# Fitting a nanobody to an acyl carrier protein

One serine sets an acyl carrier protein apart: lying between an aspartate and a leucine, it normally bears the arm that holds a growing acyl chain. Our target is such a protein from Planctomycetota, and our binder is a 126-residue nanobody.

Target sequence: MLADVNIEKEVTSIVAEVTELEESEIWEKRDADFFKDLEIDSLLALEILALIEKKFKIQIPEEKLVDITSLNATIEMTKSTIEGK

Starting nanobody: QVQLVESGGGLVQAGDSLRLSCAASGRTDDILLMAWFRQAPGKEREFVAAIIWSYGSTYYADSVRGRFTISKDNAKNTVNLRMNSLKSEDTAIYYCAAVERLGRKGRFAPEKFDYWGQGTQVTVSS

Co-folded model of the target and the binder:
């Protein structure tokens, strides 16, 4: 069972761990641009994707890197991938 | 625990090529990235190359970019380092390393890496 709230919590936690910021700060900035506002470069973005893959036991194509532009975008991409949408 | 075993080191002449291999075993499912480091006599261990396990993206130290190629073999849980156009400055013990989390700070610093092999000697004669 993977509820939407669980996905939000886990993805937020992953991004907070990778960026070394508090989860509350990451959530408050959930619409902020990953590159411009949070200084997440391509290596950190790939680390985020890899950790999401491992957490939810899914495969995320590298092409999805263009979709992880914010926390909210990353959560939606993760939900879509899990649901097969 | 993860065990890493390097192979392929040896004595070669300047301009030669050499291929190192690193076999990973144990609990390898959580590895984010594997890397090669090297340590020359009297120097600190330095980053050479890295590959993200899931995606195959690669990263190189400036001193080896264009000459060395890191790659992985998913079926064998191995990472390879092909070293072309070797120079005497490449003489070192080469270490395979693996990490589960990198994060933002101290990215390719040796202190970030969780698992290390015993090293394999590469000696490049002039």
């Amino acid at each position: 069972m993977l509820a939407d709230v669980n996905i939000e919590k886990e993805v937020t936690s992953i991004v907070a761990e990778v960026t070394e910021l508090e989860e509350s700060e990451i959530w408050e900035k959930r619409d902020a641009d990953f590159f411009k506002d949070l200084e997440i470069d391509s290596l950190l973005a790939l680390e985020i994707l890899a950790l999401i893959e491992k957490k939810f036991k899914i495969q995320i194509p590298e092409e999805k890197l263009v979709d992880i532009t914010s926390l909210n975008a990353t959560i939606e991409m993760t939900k879509s991938t899990i649901e097969g949408k | 625990q993860v065990q890493l075993v390097e192979s392929g080191g040896g004595l070669v002449q300047a301009g030669d090529s050499l291929r190192l291999s690193c076999a990973a075993s144990g609990r390898t499912d959580d590895i984010l990235l594997m890397a090669w480091f090297r340590q020359a006599p009297g120097k600190e261990r330095e980053f050479v190359a890295a590959i993200i396990w899931s995606y195959g993206s690669t990263y190189y130290a400036d001193s080896v970019r264009g000459r060395f190629t890191i790659s992985k073999d998913n079926a064998k849980n191995t990472v390879n380092l092909r070293m072309n156009s070797l120079k005497s400055e490449d003489t070192a013990i080469y270490y395979c390393a693996a990490v589960e989390r990198l994060g933002r700070k101290g990215r390719f610093a040796p202190e970030k890496f969780d698992y290390w092999g015993q090293g394999t000697q590469v000696t490049v004669s002039s």

Every structure and binding verdict here comes from prediction, and none from measurement. Numbering runs sequentially along each chain, without an antibody scheme.

The serine is the target's S42. Nearby, a helical face presents L43, L44 and L46 among acidic residues. Each candidate edits the working design, the best nanobody so far, and is compared with it. Edited residues always belong to the binder, and the partners they touch to the target.

## Y55->W/Y59->S/G103->P

In CDR2, Y55 lies against L46, L49, A50 and E62 and hydrogen-bonds to E53 and the I60 backbone, while Y59 touches L43. In CDR3, the G103 backbone bonds to E47. True or false: these edits change binding very little.

Prediction: false; binding deteriorates sharply. No reliable pose emerges. Proline lacks a backbone NH, serine has little reach and tryptophan loses the hydroxyl, so any of them could be responsible.

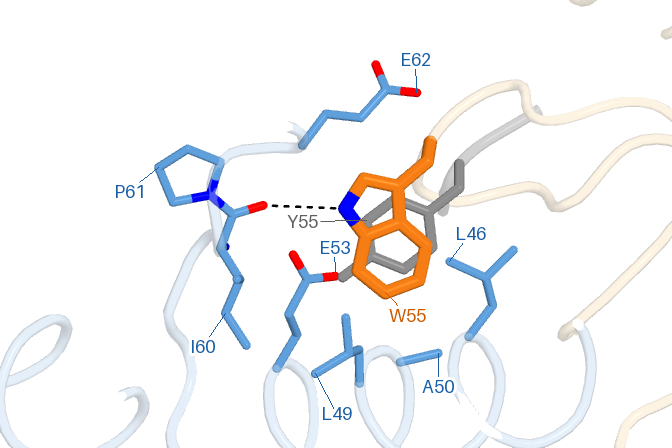
Y55->W near target L46, L49, E53 and E62, with the old side chain gray, the new one orange and target residues blue. Throughout, dashed lines are the polar contacts of just the one model drawn; the text goes by what most predictions agree on, which may be fewer bonds.

## L32->E

L32, in CDR1, rests against E47. If you tried glutamate here, what would you anticipate for binding?

Prediction: a steep decline. The complex cannot be modelled with confidence, plausibly because the edit trades a nonpolar contact for a negative charge beside another.

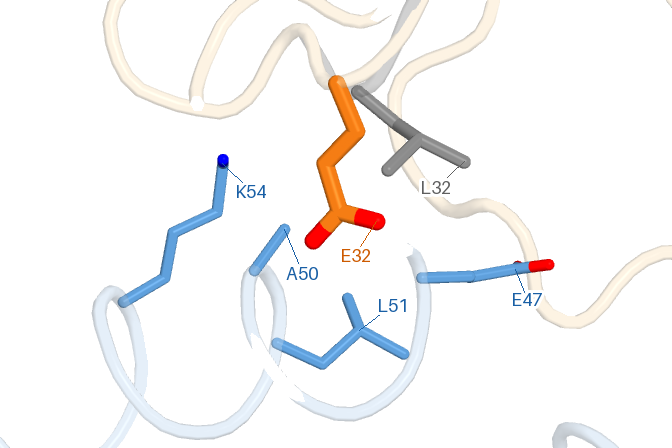
L32->E, with the variant laid onto the earlier pose, near target E47, A50, L51 and K54.

## S57->R/R104->L/R107->K

S57 hydrogen-bonds to E62. In CDR3, R104 touches L44 and bonds to the backbones of V18, T19, L38 and E39, while R107 pairs with D41 and leans on L43. How does this candidate stack up against the working design?

Prediction: behind it. R57 gains L46 and a salt bridge to E62, but K107 finds no steady partner. L104 keeps the V18 bond and touches T19 and E20, yet has no side-chain donors. The CDR3 losses probably outweigh the gain.

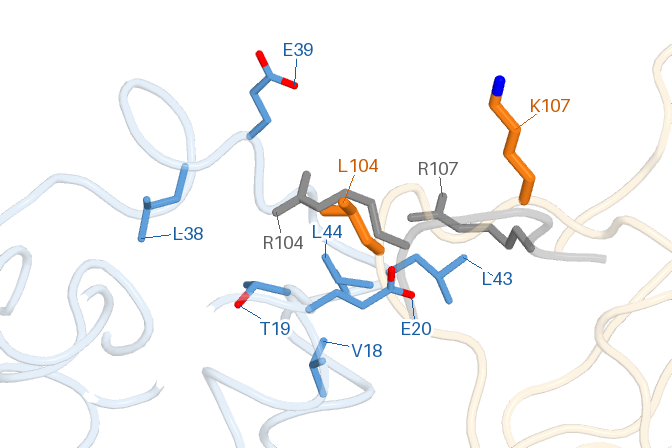
R104->L/R107->K near target V18, T19, L38, E39, L43 and L44.

## L32->R/F108->T

L32 meets E47, and F108 in CDR3 meets L43. How would you describe the impact of these edits on binding?

Prediction: strongly negative, most likely. No dependable pose forms, even with a positive charge offered to E47. Both edits remove hydrophobic surface, and their effects cannot be separated.

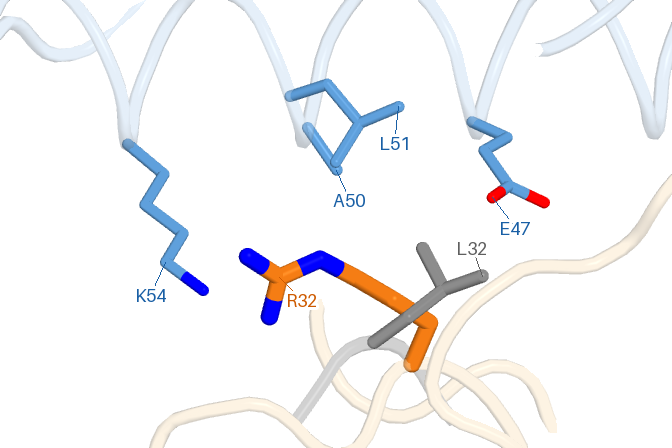
L32->R near target E47, A50, L51 and K54.

## Y55->L/R104->K

Y55 covers L46 and L49, and R104 bonds to the backbone around T19 and L38. True or false: these substitutions leave binding much as it is.

Prediction: false; binding deteriorates badly. The nanobody's placement becomes uncertain. Leucine keeps hydrophobicity and lysine keeps charge, but neither reproduces the original hydrogen bonding, which may be the trouble.

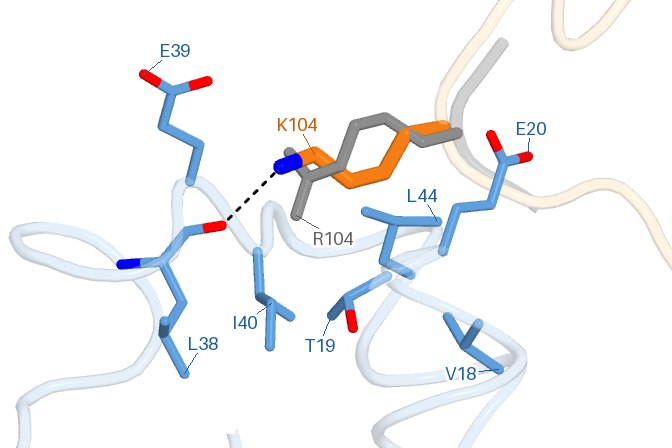
R104->K near target V18, T19, L38, E39 and L44.

## S54->V/Y55->N/R107->A

S54 and Y55 both hydrogen-bond to E53, and R107 forms a salt bridge with D41. What would you anticipate from this trio?

Prediction: a large decline in binding. No credible pose appears. A hydroxyl, an aromatic ring and a charge go together, so no single loss can be blamed.

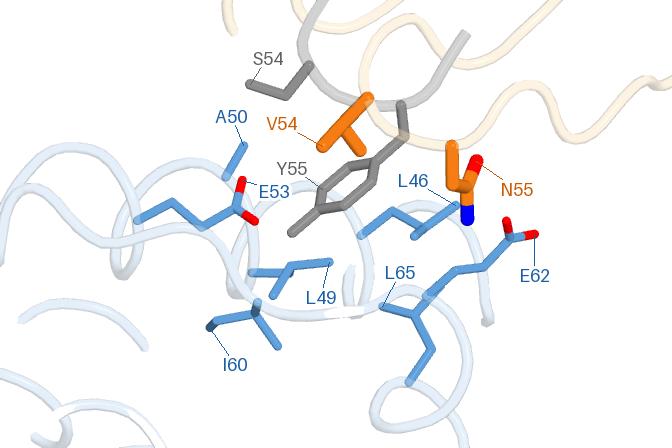
Y55->N/S54->V near target L46, L49, E53 and E62.

## Y55->R/R107->P

Y55 sits between leucines and glutamates, while R107 spans D41 and L43. How does this candidate stack up on binding?

Prediction: far behind. The model settles on no trustworthy arrangement. Arginine may replace the ring poorly, and proline both removes a charge and constrains CDR3. Every replacement of Y55 so far has fared badly, though always alongside other edits.

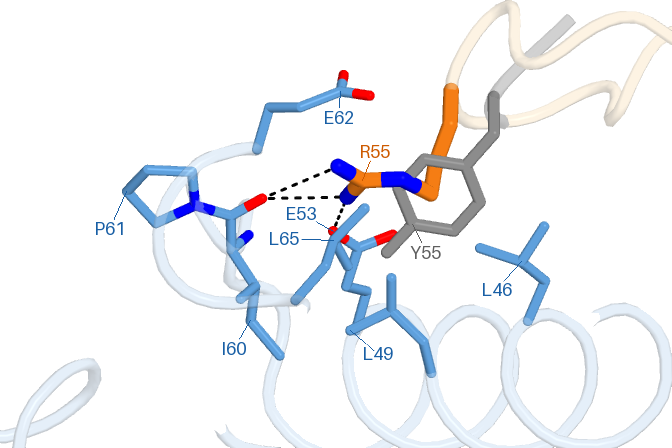
Y55->R near target L46, L49, E53 and E62.

## L32->F

The leucine's partner is E47. How would you describe the impact of phenylalanine on binding?

Prediction: positive, most likely. F32 keeps E47 and also reaches L43, L46 and A50. This position seems to face a largely nonpolar patch that a broad ring covers well, which also fits the poor showing of both charged replacements. L32->F joins the working design.

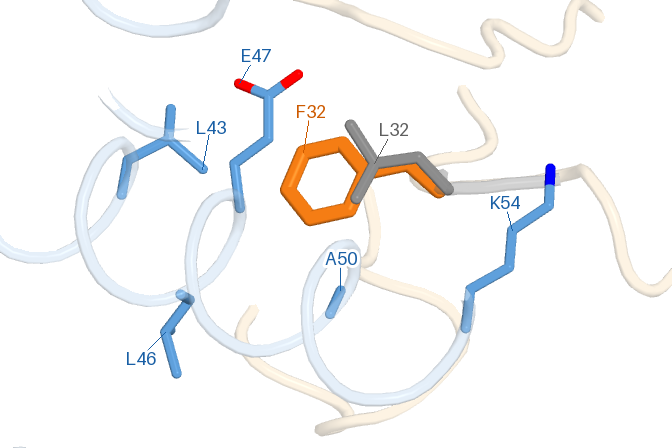
L32->F near target L43, L46, E47 and A50.

## D30->E

In the working design, D30 of CDR1 forms a salt bridge with K54. True or false: lengthening it changes binding very little.

Prediction: true. E30 only grazes K54, which suggests that the salt bridge contributes little. D30 stays.

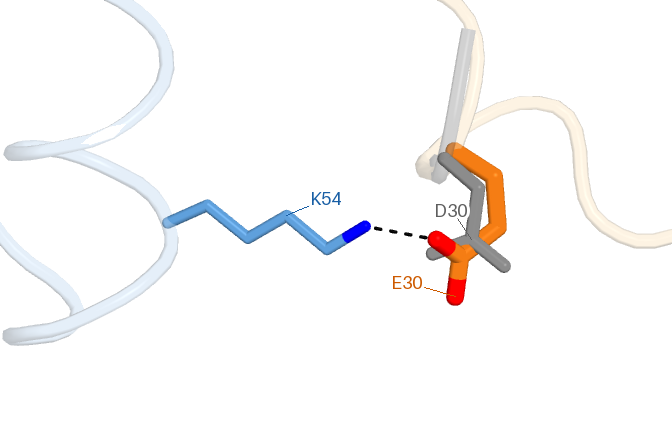
D30->E near target K54.

## R101->I/K105->S

In CDR3, R101 pairs with E17, while K105 lies against E20 and bonds to it through its backbone. If you tried these edits, what would you anticipate?

Prediction: an improvement in binding. I101 rests against E17, and S105 keeps the backbone bond while adding a side-chain hydrogen bond to E20. Close fit may matter more than charge here, though neither edit is tested alone. Both are carried forward.

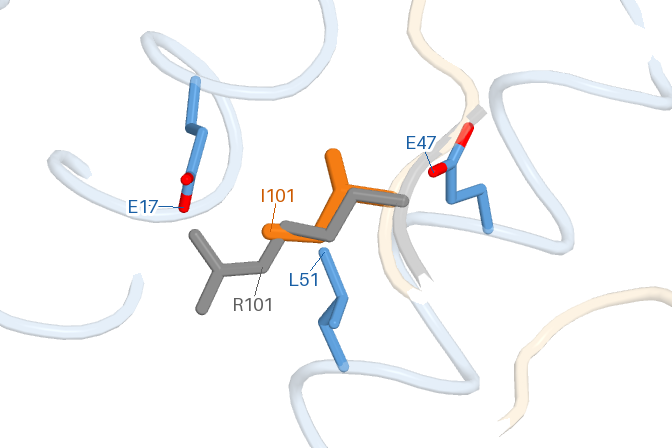
R101->I near target E17, E47 and L51.

## S57->R

S57 now only brushes L46 and E62. How does arginine stack up against it on binding?

Prediction: roughly level. R57 hydrogen-bonds to S42, lies along L46 and pairs with E62, so the contacts do not explain the lack of gain. The working design keeps S57.

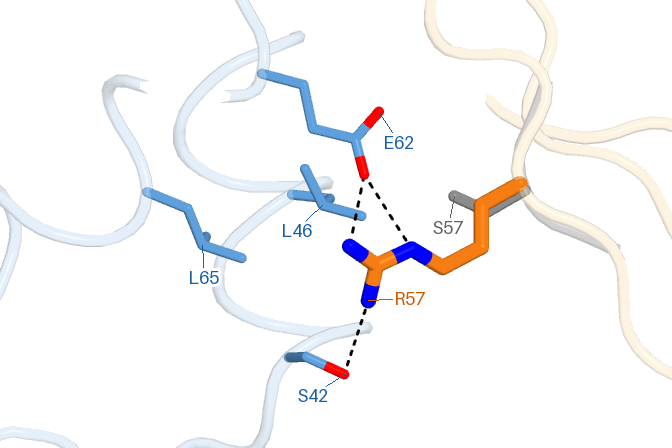
S57->R near target S42, L46, E62 and L65.

## D30->E/R107->V

D30 now bonds to K54 through its backbone, and R107 engages D41 and L43. How would you describe the impact of this pair on binding?

Prediction: negative, most likely. E30 keeps its bond, but V107 makes no lasting contact, and R104 and S105 lose their bonds to E20. Since D30->E alone was about neutral earlier, the likelier cause is losing R107, which may steady the loop.

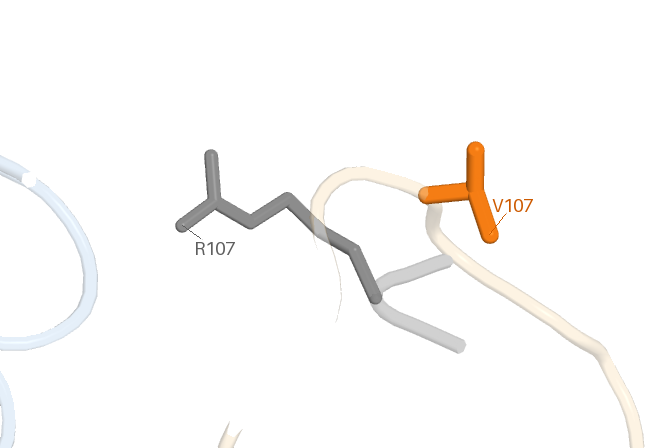
R107->V, with the old binder laid onto the new pose and no target residue close enough to draw.

## W53->R/S54->R/S57->R

In CDR2, W53 has no steady partner, S54 skims A50 and E53, and S57 skims L46 and E62. True or false: these arginines change binding very little.

Prediction: false; binding improves. R54 forms a salt bridge with E53 and bonds to the I60 backbone, while Y55 gives up E53 and A50. R57 engages S42, L46 and E62, and R53 finds no partner. With S57->R neutral alone, R54 is the likeliest contributor, though added positive charge may help generally on this acidic target. All three enter the working design.

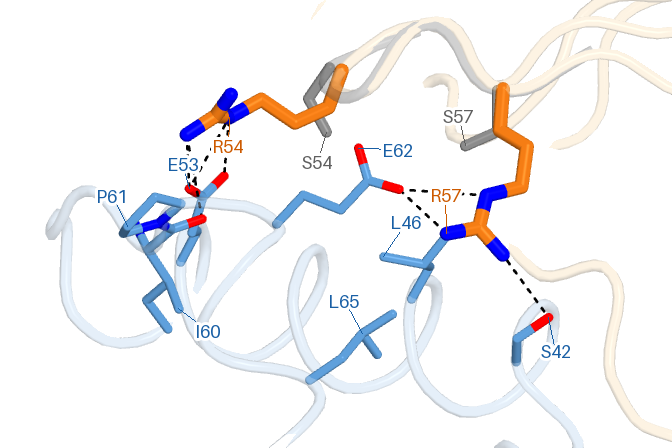
S57->R/S54->R near target S42, L46, E53, I60 and E62.

## L102->F

L102, in CDR3, touches L43, and its backbone bonds to E47. What would you anticipate from phenylalanine?

Prediction: essentially no change in binding. F102 keeps both contacts. I101 gains L51 while I52 and R107 lose L43, so the ring seems merely to redistribute the packing. L102 stays.

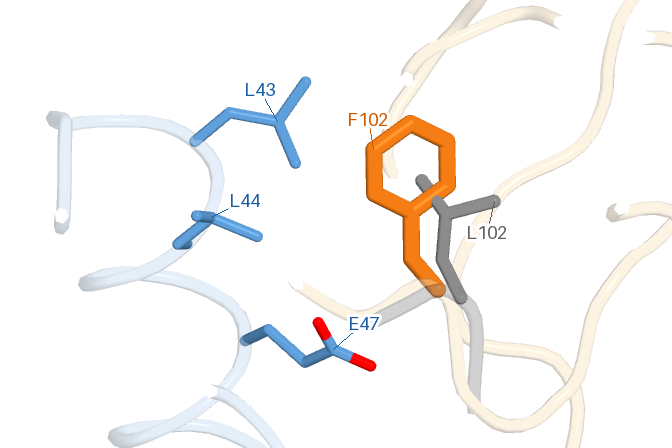
L102->F near target L43, L44 and E47.

## R54->Y

R54 pairs with E53 and bonds to the I60 backbone. How does tyrosine stack up on binding?

Prediction: behind. Y54 holds no steady contact with the target. This single edit supports the inference that the position benefits from a long, positive hydrogen-bond donor.

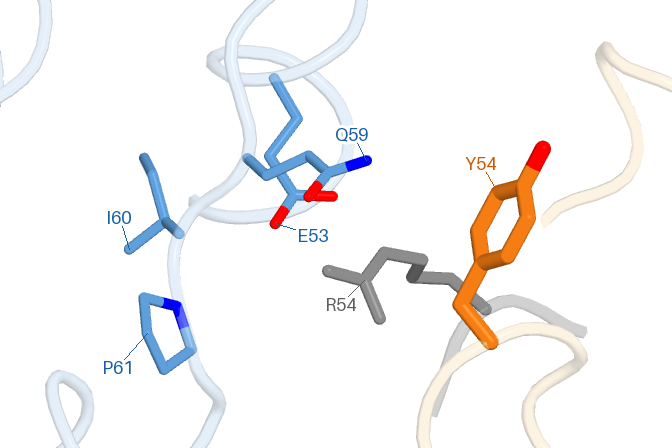
R54->Y near target E53, Q59, I60 and P61.

## D29->E/I52->T/R57->I

D29 of CDR1 hardly reaches K54. In CDR2, I52 covers L43 and L46, and R57 engages S42, L46 and E62. How would you describe the impact on binding?

Prediction: strongly negative, most likely. E29 has no steady partner, T52 only grazes L43, and I57 keeps just L46. Since serine and arginine performed similarly at 57 earlier, lost hydrophobic cover at 52 is a reasonable suspect, though it is not isolated.

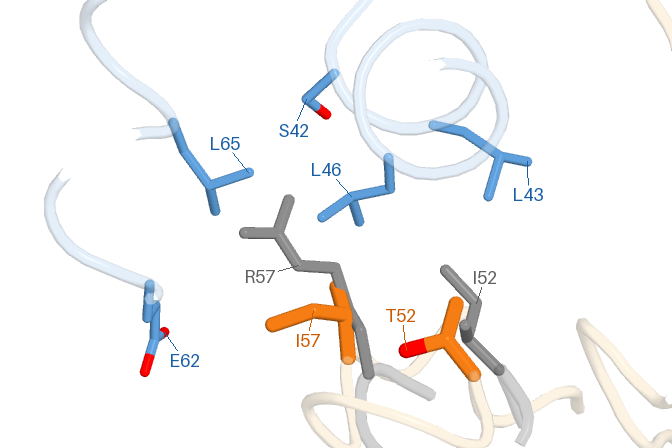
R57->I/I52->T near target S42, L43, L46 and E62.

## R54->Q/L102->V/R107->Y

R54 pairs with E53, R107 pairs with D41, and L102 touches L43. True or false: these edits change binding very little.

Prediction: false; binding deteriorates greatly. Q54 still hydrogen-bonds to E53, and Y107 bonds to D41 while touching L43 and L44, but neither is charged. V102 loses L43, and Y55 loses L49 and I60. The missing salt bridges and looser packing probably share the blame.

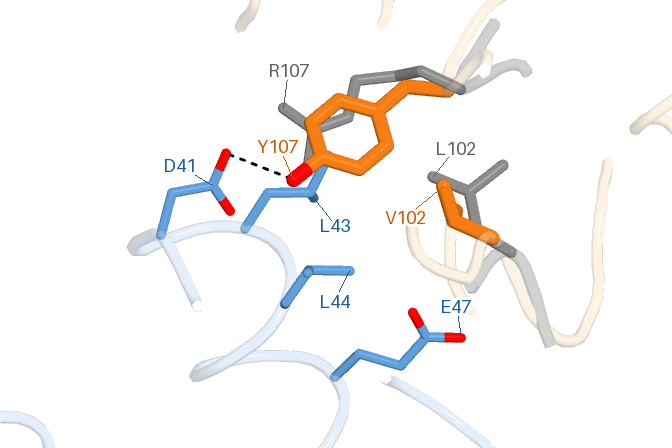
R107->Y/L102->V near target D41, L43, L44 and E47.

## What this target wants from a binder

The best design carries L32->F/W53->R/S54->R/S57->R/R101->I/K105->S. It is predicted to bind far better than the starting nanobody, with a confidently modelled interface.

Final nanobody: QVQLVESGGGLVQAGDSLRLSCAASGRTDDIFLMAWFRQAPGKEREFVAAIIRRYGRTYYADSVRGRFTISKDNAKNTVNLRMNSLKSEDTAIYYCAAVEILGRSGRFAPEKFDYWGQGTQVTVSS

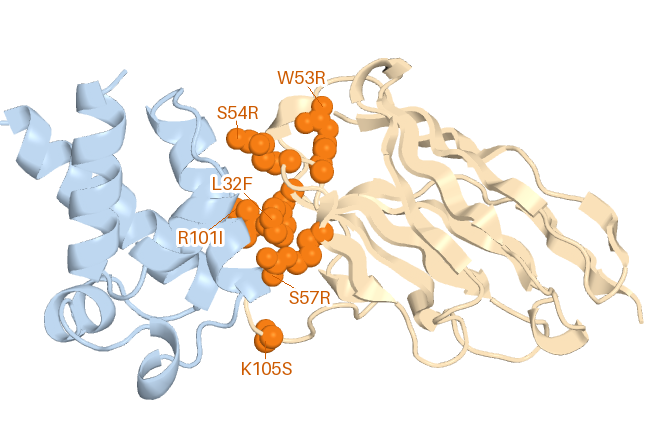
The final complex, with the target pale blue, the binder pale orange and side chains that differ from the start as orange spheres.

The predictions favor hydrophobic cover over the target's L43 and L46. The binder supplies it through F32, I52, Y55, Y59, L102 and F108, with the clearest evidence for an aromatic ring at 32. Extra bulk at 102 brings no predicted gain.

Around that patch, they favor binder arginines with definite partners: R54 at the target's E53, R107 at D41, and R104 at the backbone around T19 and L38. R57 reaches S42 and E62 but adds little alone. Near the target's E17 and E20, the binder's uncharged I101 and S105 together do better than the original basic pair, so a nearby acid does not always call for a positive charge.

The predictions argue against a charge at binder position 32 and against tyrosine at 54. They also discourage replacing I52, Y55, G103, R104 or R107, although those warnings rest on candidates with several edits at once.